# Editing a nanobody against the MlaB component of an ABC transporter

The target is the MlaB component of an ABC-type Mla transporter from Acidobacteriaceae, possibly a single domain of it.

Target sequence: MLKIERSSDGNVTTLHLIGRLQEEHIPELIREIEKSGSVIQISMAEVDLVDLAGIRFLARCRSEGIPLLNSSQYITEWIDKELL

Starting nanobody (VHH): QVQLVESGGGLVQAGASLRLSCAASGSTLFLAYYNAGWYRQAPGKQRELVAAIDGFGGSINYADSVKGRFTISRDRAKNMVYLQMNSLKPEDTAVYYCNFDLDPGNPDDESWGQGTQVTVSS

Predicted structure:
Amino acid sequence: MLKIERSSDGNVTTLHLIGRLQEEHIPELIREIEKSGSVIQISMAEVDLVDLAGIRFLARCRSEGIPLLNSSQYITEWIDKELL
Amino acid sequence: QVQLVESGGGLVQAGASLRLSCAASGSTLFLAYYNAGWYRQAPGKQRELVAAIDGFGGSINYADSVKGRFTISRDRAKNMVYLQMNSLKPEDTAVYYCNFDLDPGNPDDESWGQGTQVTVSS
Repeated sequence: MLKIERSSDGNVTTLHLIGRLQEEHIPELIREIEKSGSVIQISMAEVDLVDLAGIRFLARCRSEGIPLLNSSQYITEWIDKELL
Repeated sequence: QVQLVESGGGLVQAGASLRLSCAASGSTLFLAYYNAGWYRQAPGKQRELVAAIDGFGGSINYADSVKGRFTISRDRAKNMVYLQMNSLKPEDTAVYYCNFDLDPGNPDDESWGQGTQVTVSS
């Protein structure tokens, strides 16, 4: 299960991911990213699990200039491996 | 917002080939993650699926009437979808539409082009 919470400081919108980011959750996350014309960043602070599809999607987000905040070293290293 | 432009249609003789292209563009950065497909609609008939390719995993599905004759492919980096149509028959005559769909069952995720006419004479 994934919950996405949105917060904004007026210039930057943060999408807070809570729980498990798996393939079936990616369309909802895309929809949330595309919903606003503001600058978007993604908080990973409360993410428990990410599957391969999720890792590849997060890698794509980073390559498009969307910052990933509070990623664990394990997730960060996995993303880096998928970019090679 | 996704904007779709189909091209490659025309008038051809039975047995000929055509290659349709669909160029997708818009403000979204994630078109590669959309499901993509070709549909067709002949006069007086409902729009029907011709071929589809999933956004994830790349699974491909064809209508029975076109299996072995048509091939769908996509260039995810260029946001292009193609339909190679071989051994064309008069019953393939229709307007062909490409479609991108993020989450099936959510009507706000679906996008359609204006279509390209394919006419196959006997």

The site is mostly helical. The target's Ile26, Pro27, Ile30, Ile33, Phe57 and Cys61 form a hydrophobic patch, accompanied by acidic Glu23, Glu34 and Glu64 and basic Arg31 and Arg60. The binder meets it with CDR1 (around position 30), CDR2 (around 56) and CDR3 (around 102 to 109), numbered sequentially rather than by an antibody scheme.

Every structure and change in binding described here is computed, not measured. Each variant is built on the running best, initially the starting nanobody.

## 1. Positions 34 and 102

The first variant changes tyrosine 34 to lysine and leucine 102 to methionine. The binder's Tyr34 hydrogen-bonds to target Glu34, and its Leu102 rests against target Pro27 and Ile30. This variant's affinity is estimated to be far lower than that of the running best.

No reliable bound structure emerges. Lysine might seem a natural partner for a glutamate, but it lacks tyrosine's rigid ring, and methionine is more flexible than leucine. Either could matter, and neither edit is kept.

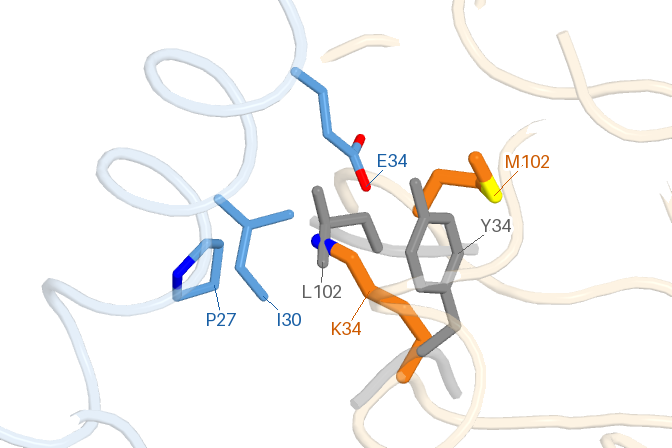
Tyrosine 34 to lysine and leucine 102 to methionine, overlaid on the earlier pose, with old side chains gray, new ones orange, and target Pro27, Ile30 and Glu34 blue. These views use one predicted model apiece and draw its polar contacts as dashes; the text goes by what most predictions agree on, which may be fewer bonds.

## 2. Positions 29 and 102

Next come leucine 29 to aspartate and leucine 102 to tryptophan. Binder Leu29 touches target Glu64 and makes a backbone hydrogen bond to target Arg60, while binder Leu102 covers target Pro27 and Ile30. Predicted affinity decreases sharply.

The binder cannot be placed with confidence. Aspartate may be repelled by target Glu64, and tryptophan may be too bulky. Both are dropped.

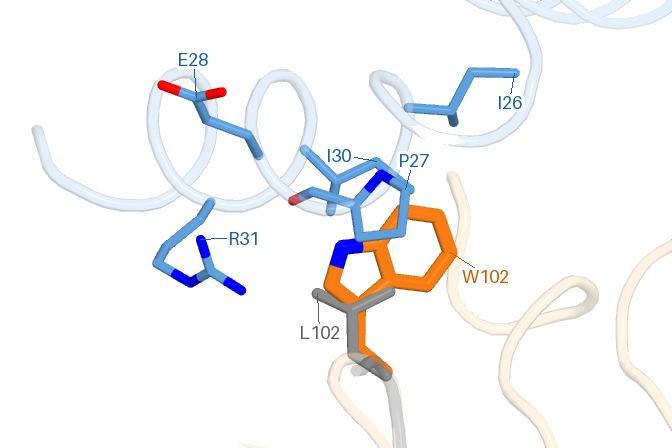
Leucine 102 to tryptophan, overlaid on the earlier pose near target Pro27, Ile30 and Arg31.

## 3. Positions 34 and 103

The edits are tyrosine 34 to asparagine and aspartate 103 to glutamine. The tyrosine bonds to target Glu34; the aspartate touches target Pro27 and forms a salt bridge with target Arg31. If you make these edits, predicted binding goes down steeply.

There is no dependable pose to inspect. Neutral glutamine cannot form a salt bridge and asparagine lacks tyrosine's reach, so both may contribute. The starting design stays.

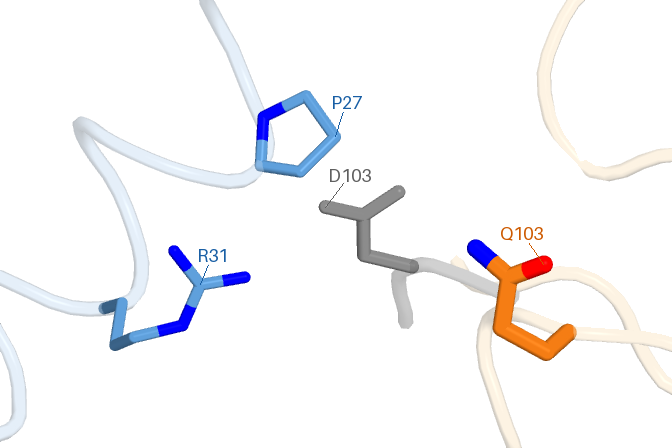
Aspartate 103 to glutamine, overlaid on the earlier pose beside target Pro27 and Arg31.

## 4. Positions 34 and 56

This variant pairs tyrosine 34 to lysine with phenylalanine 56 to glutamine. The tyrosine bonds to target Glu34, and the phenylalanine lies against target Glu23 and Ile26. Affinity is estimated to be much lower than that of the running best.

The binding arrangement is uncertain, though trading two aromatic rings for flexible polar chains plausibly costs packing. Neither edit carries forward.

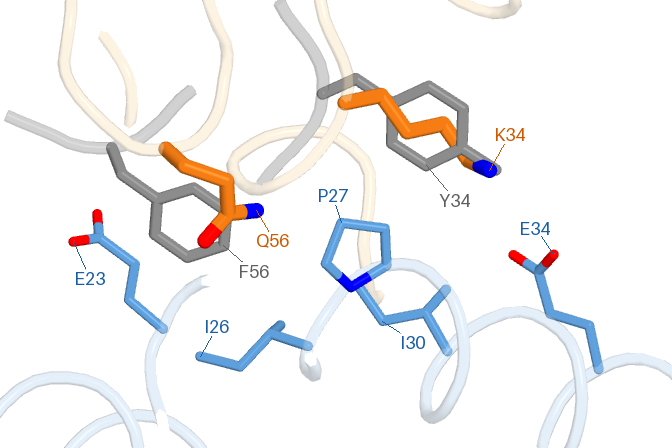
Phenylalanine 56 to glutamine and tyrosine 34 to lysine, with target Glu23, Ile26 and Glu34.

## 5. Positions 30 and 33

Here the edits are phenylalanine 30 to valine and tyrosine 33 to arginine. Binder Phe30 nestles among target Ile30, Ile33, Phe57, Arg60 and Cys61, and binder Tyr33 also covers target Ile30 and Phe57. Modelled affinity decreases greatly.

No trustworthy pose results. Valine probably underfills the hydrophobic patch, while arginine would bring charge onto it. Both rings stay in the running best.

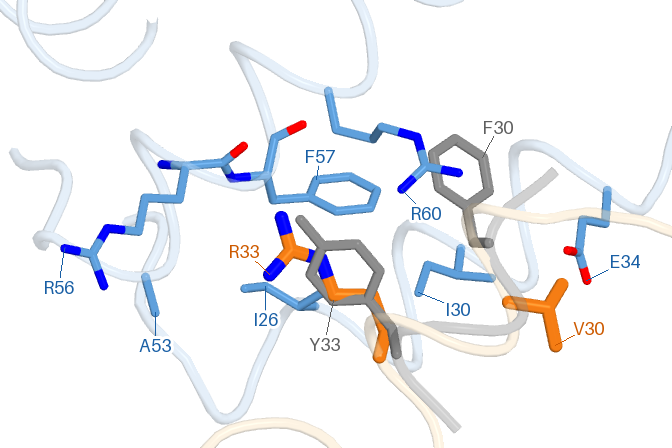
Phenylalanine 30 to valine and tyrosine 33 to arginine, overlaid on the earlier pose near target Ile30, Phe57 and Arg60.

## 6. Positions 29 and 56

This variant changes leucine 29 to arginine and phenylalanine 56 to isoleucine. The leucine contacts target Glu64 and, through a backbone bond, Arg60; the phenylalanine meets target Glu23 and Ile26. If you make these edits, predicted binding goes up, and the variant becomes the running best.

Binder Arg29 keeps leucine's contacts, reaches target Ile66 and forms a salt bridge with target Glu34, which loses its hydrogen bonds to binder Thr28 and Tyr34. Binder Ile56 preserves the ring's contacts, and binder Tyr33 now touches target Ile26. A long, positive side chain likely suits this acidic edge, although the isoleucine may share the credit.

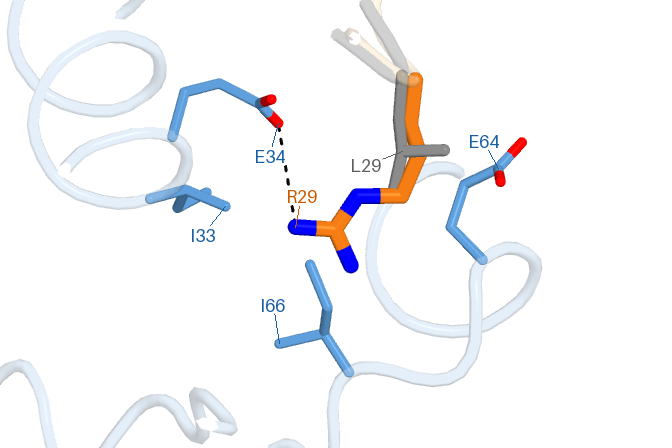
Leucine 29 to arginine, with target Ile33, Glu34, Glu64 and Ile66.

## 7. Positions 29 and 109

The edits are arginine 29 to glutamate and aspartate 109 to glycine. The arginine pairs with target Glu34 and lies along target Glu64 and Ile66; the aspartate pairs with target Arg31. Affinity is estimated to be lower than that of the running best.

Both salt bridges and the contact with target Ile66 vanish, and binder Glu29 puts negative charge near target Glu64. Binder Thr28 and Tyr34 regain their bonds to target Glu34, apparently without making up the difference. The edits are discarded.

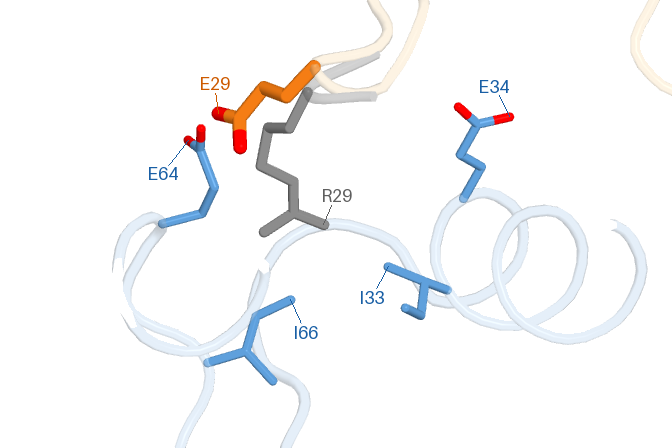
Arginine 29 to glutamate, with target Glu34, Glu64 and Ile66.

## 8. Positions 56 and 102

Next are isoleucine 56 to threonine and leucine 102 to glutamate. The isoleucine touches target Glu23 and Ile26, and the leucine target Pro27 and Ile30. Computed affinity decreases markedly, so neither is kept.

Binder Thr56 contacts target Ile26 and Pro27, but binder Glu102 finds no lasting partner. Binder Thr28 also loses its packing against target Glu34, and binder Asp109 its bridge to target Arg31. A charge facing nonpolar surface may be loosening the wider interface.

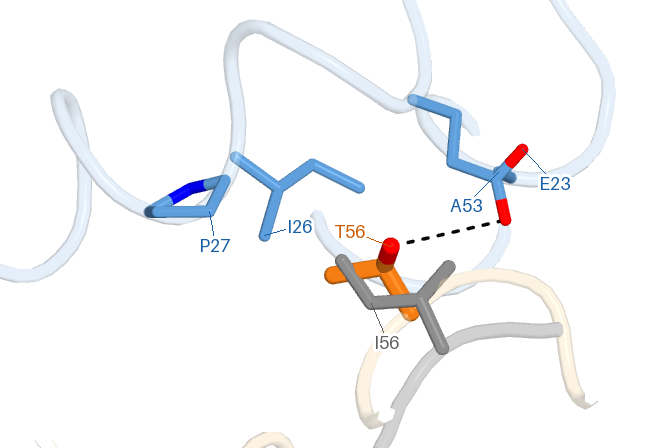
Isoleucine 56 to threonine, with target Glu23, Ile26 and Pro27.

## 9. Positions 30 and 103

This variant changes phenylalanine 30 to leucine and aspartate 103 to phenylalanine. Binder Phe30 fills the hydrophobic patch, also touching target Glu34, and binder Asp103 meets target Pro27 and pairs with target Arg31. If you make these edits, expected binding goes down a long way.

The pose is too uncertain to read. Losing both a central ring and a salt bridge is a plausible cause, and the running best stands.

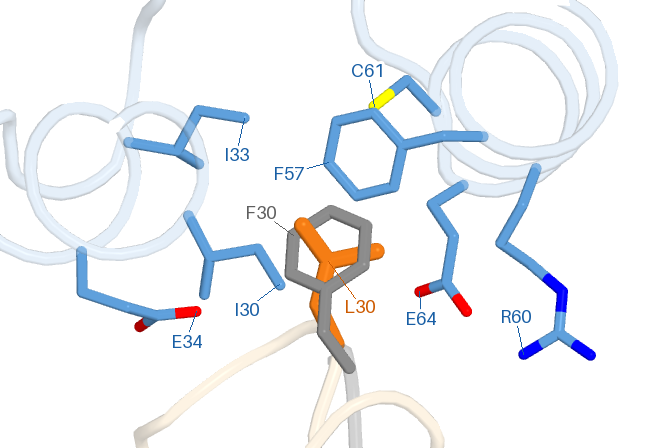
Phenylalanine 30 to leucine, among target Ile30, Ile33, Phe57, Arg60 and Cys61.

## 10. Positions 30 and 56

Now phenylalanine 30 to glycine accompanies isoleucine 56 to tryptophan. The phenylalanine occupies the hydrophobic patch, and the isoleucine sits against target Glu23 and Ile26. Affinity is estimated to be far below that of the running best.

No convincing complex emerges. Glycine presumably leaves the patch uncovered, which makes the tryptophan impossible to judge separately. Both are dropped.

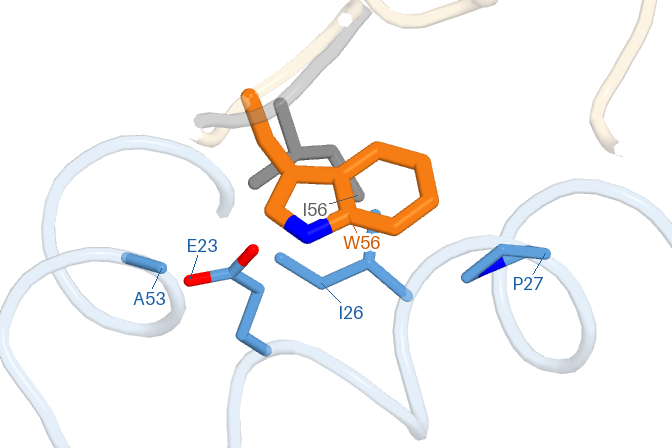
Isoleucine 56 to tryptophan, overlaid on the earlier pose near target Glu23, Ile26 and Pro27.

## 11. Positions 32 and 101

The edits are alanine 32 to aspartate and aspartate 101 to asparagine. Binder Ala32 only grazes target Arg60, and binder Asp101 has no persistent target contact. Predicted affinity increases greatly, making this the running best.

Binder Asp32 forms a salt bridge with target Arg60. Meanwhile, target Glu34 exchanges its bridge to binder Arg29 for a hydrogen bond to binder Thr28. The new charge pair is the likeliest explanation, but binder Asn101, still without a steady contact, could help indirectly.

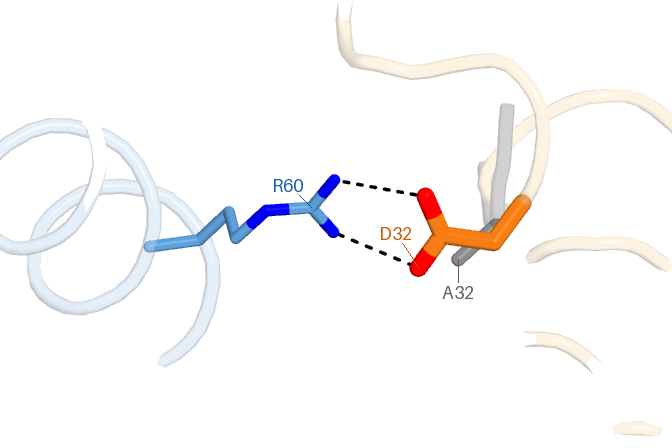
Alanine 32 to aspartate, beside target Arg60.

## 12. Positions 29 and 32

This variant changes arginine 29 to alanine and aspartate 32 to serine. The arginine lies along target Glu64 and Ile66, and the aspartate pairs with target Arg60. If you make these edits, modelled binding goes down.

Binder Ala29 retains the backbone bond and touches target Glu64, but misses target Ile66. Binder Ser32 offers target Arg60 a hydrogen bond, probably a weaker substitute for the salt bridge. Binder Tyr34 regains target Glu34, while binder Asp103 leaves target Pro27. Neither edit is kept.

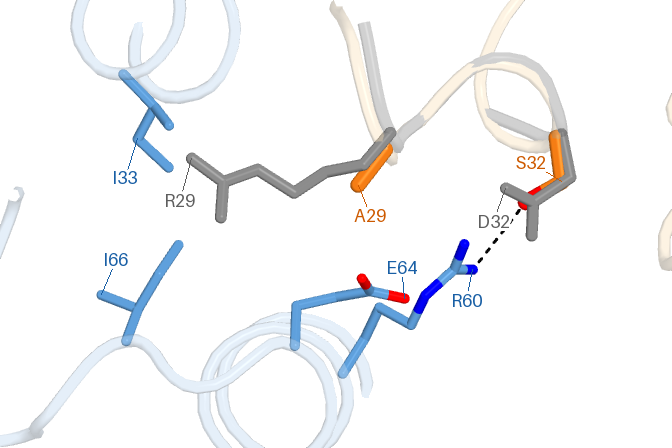
Arginine 29 to alanine and aspartate 32 to serine, with target Arg60, Glu64 and Ile66.

## 13. Positions 29 and 34

Next come arginine 29 to glutamine and tyrosine 34 to isoleucine. The arginine contacts target Glu64 and Ile66, while the tyrosine now merely brushes target Glu34. Affinity is estimated to be far lower than that of the running best, which stays.

Binder Gln29 keeps only the backbone bond to target Arg60, and binder Ile34 makes no stable contact. These losses hardly explain so large a drop; the tyrosine may help support the loop.

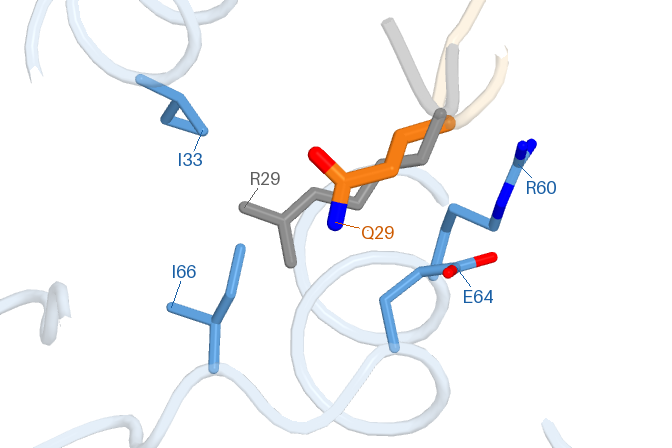
Arginine 29 to glutamine, with target Arg60, Glu64 and Ile66.

## 14. Positions 28 and 29

The edits are threonine 28 to asparagine and arginine 29 to glutamate. The threonine touches and hydrogen-bonds to target Glu34; the arginine rests on target Glu64 and Ile66. Predicted affinity decreases, and both are set aside.

Binder Asn28 reproduces threonine's contacts, and binder Tyr34 bonds to target Glu34 again. Binder Glu29 keeps the backbone bond and target Glu64 but loses target Ile66, suggesting that a shorter, negative side chain suits this acidic edge less well.

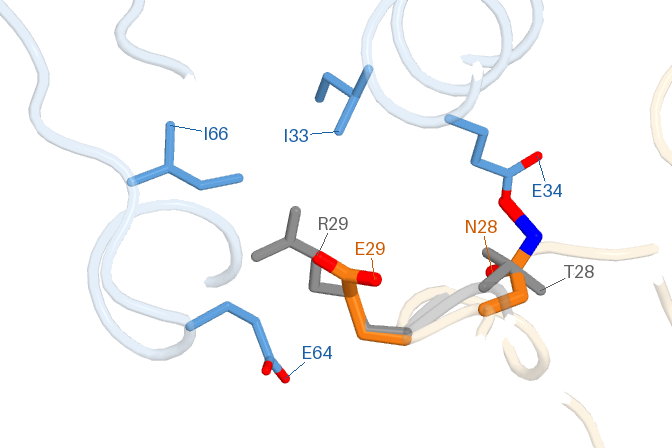
Threonine 28 to asparagine and arginine 29 to glutamate, with target Glu34, Glu64 and Ile66.

## 15. Positions 102 and 103

This variant changes leucine 102 to alanine and aspartate 103 to phenylalanine. Both old residues touch target Pro27; the leucine also covers target Ile30, and the aspartate pairs with target Arg31. If you make these edits, computed binding goes down sharply.

Binder Ala102 scarcely reaches target Pro27. Binder Phe103 spreads over target Pro27, Glu28 and Arg31, and binder Ile56 gains target Pro27. This new packing apparently cannot replace the leucine and the salt bridge. The edits are dropped.

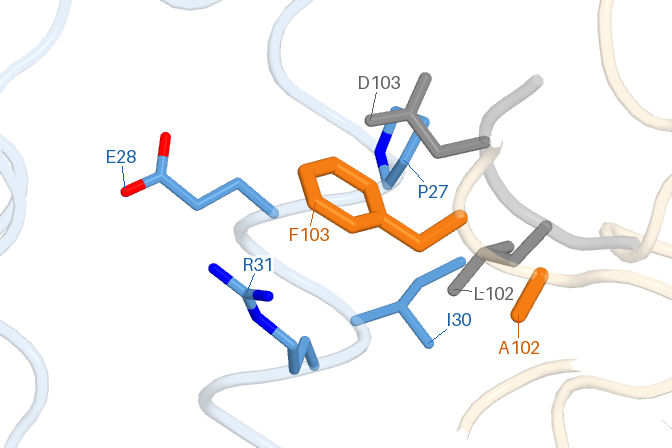
Leucine 102 to alanine and aspartate 103 to phenylalanine, with target Pro27, Glu28, Ile30 and Arg31.

## 16. Positions 30 and 32

Here phenylalanine 30 to leucine joins aspartate 32 to glutamate. The phenylalanine sits in the hydrophobic patch, and the aspartate pairs with target Arg60. Affinity is estimated to be much lower than that of the running best, so neither is kept.

Binder Glu32 preserves the salt bridge, but binder Leu30 reaches only target Ile33 and Phe57. Binder Tyr33 also loses target Ile26, and binder Leu102 loses target Pro27. Poorer hydrophobic packing seems the likelier cause, though the longer glutamate may contribute.

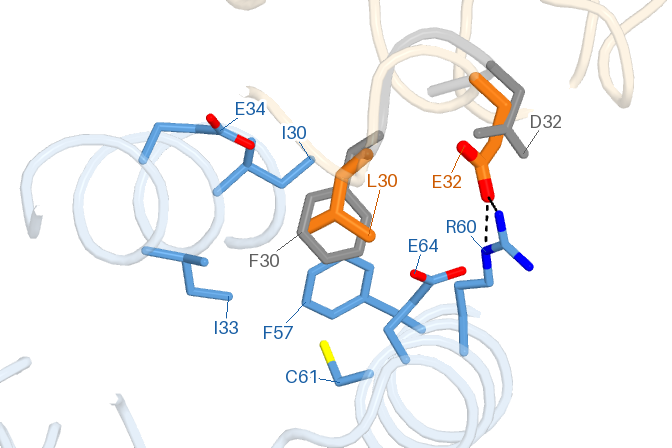
Phenylalanine 30 to leucine and aspartate 32 to glutamate, with target Ile30, Ile33, Phe57 and Arg60.

## The overall best design

Variant 11 is the overall best, with a confidently modelled interface and far better predicted binding than the start. It carries leucine 29 to arginine, alanine 32 to aspartate, phenylalanine 56 to isoleucine and aspartate 101 to asparagine.

Final sequence: QVQLVESGGGLVQAGASLRLSCAASGSTRFLDYYNAGWYRQAPGKQRELVAAIDGIGGSINYADSVKGRFTISRDRAKNMVYLQMNSLKPEDTAVYYCNFNLDPGNPDDESWGQGTQVTVSS

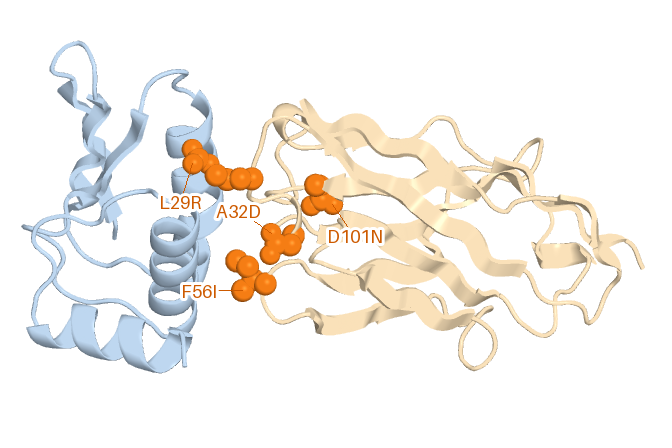
The final complex, with the target pale blue, the binder pale orange and side chains that differ from the start as orange spheres.

## What this target wants from a binder

Because the edits come in pairs, preferences at single positions are inferences. The predictions favor a hydrophobic center: the binder's aromatic Phe30 and Tyr33 over target Ile30 and Phe57, its Leu102 against target Pro27 and Ile30, and its Ile56 beside target Ile26.

Around that center they favor complementary polar groups. Binder Asp32 pairs with target Arg60, binder Asp103 and Asp109 with target Arg31, and binder Thr28 hydrogen-bonds to target Glu34. A long, positive arginine at binder position 29 reaches target Glu64 and Ile66.

The predictions disfavor shrinking binder Phe30, replacing its Leu102, placing an acid at position 29, or removing the acids that face the target's arginines. They also favor keeping binder Tyr34: its final contact is slight, yet every variant that replaces it is predicted to bind far more weakly.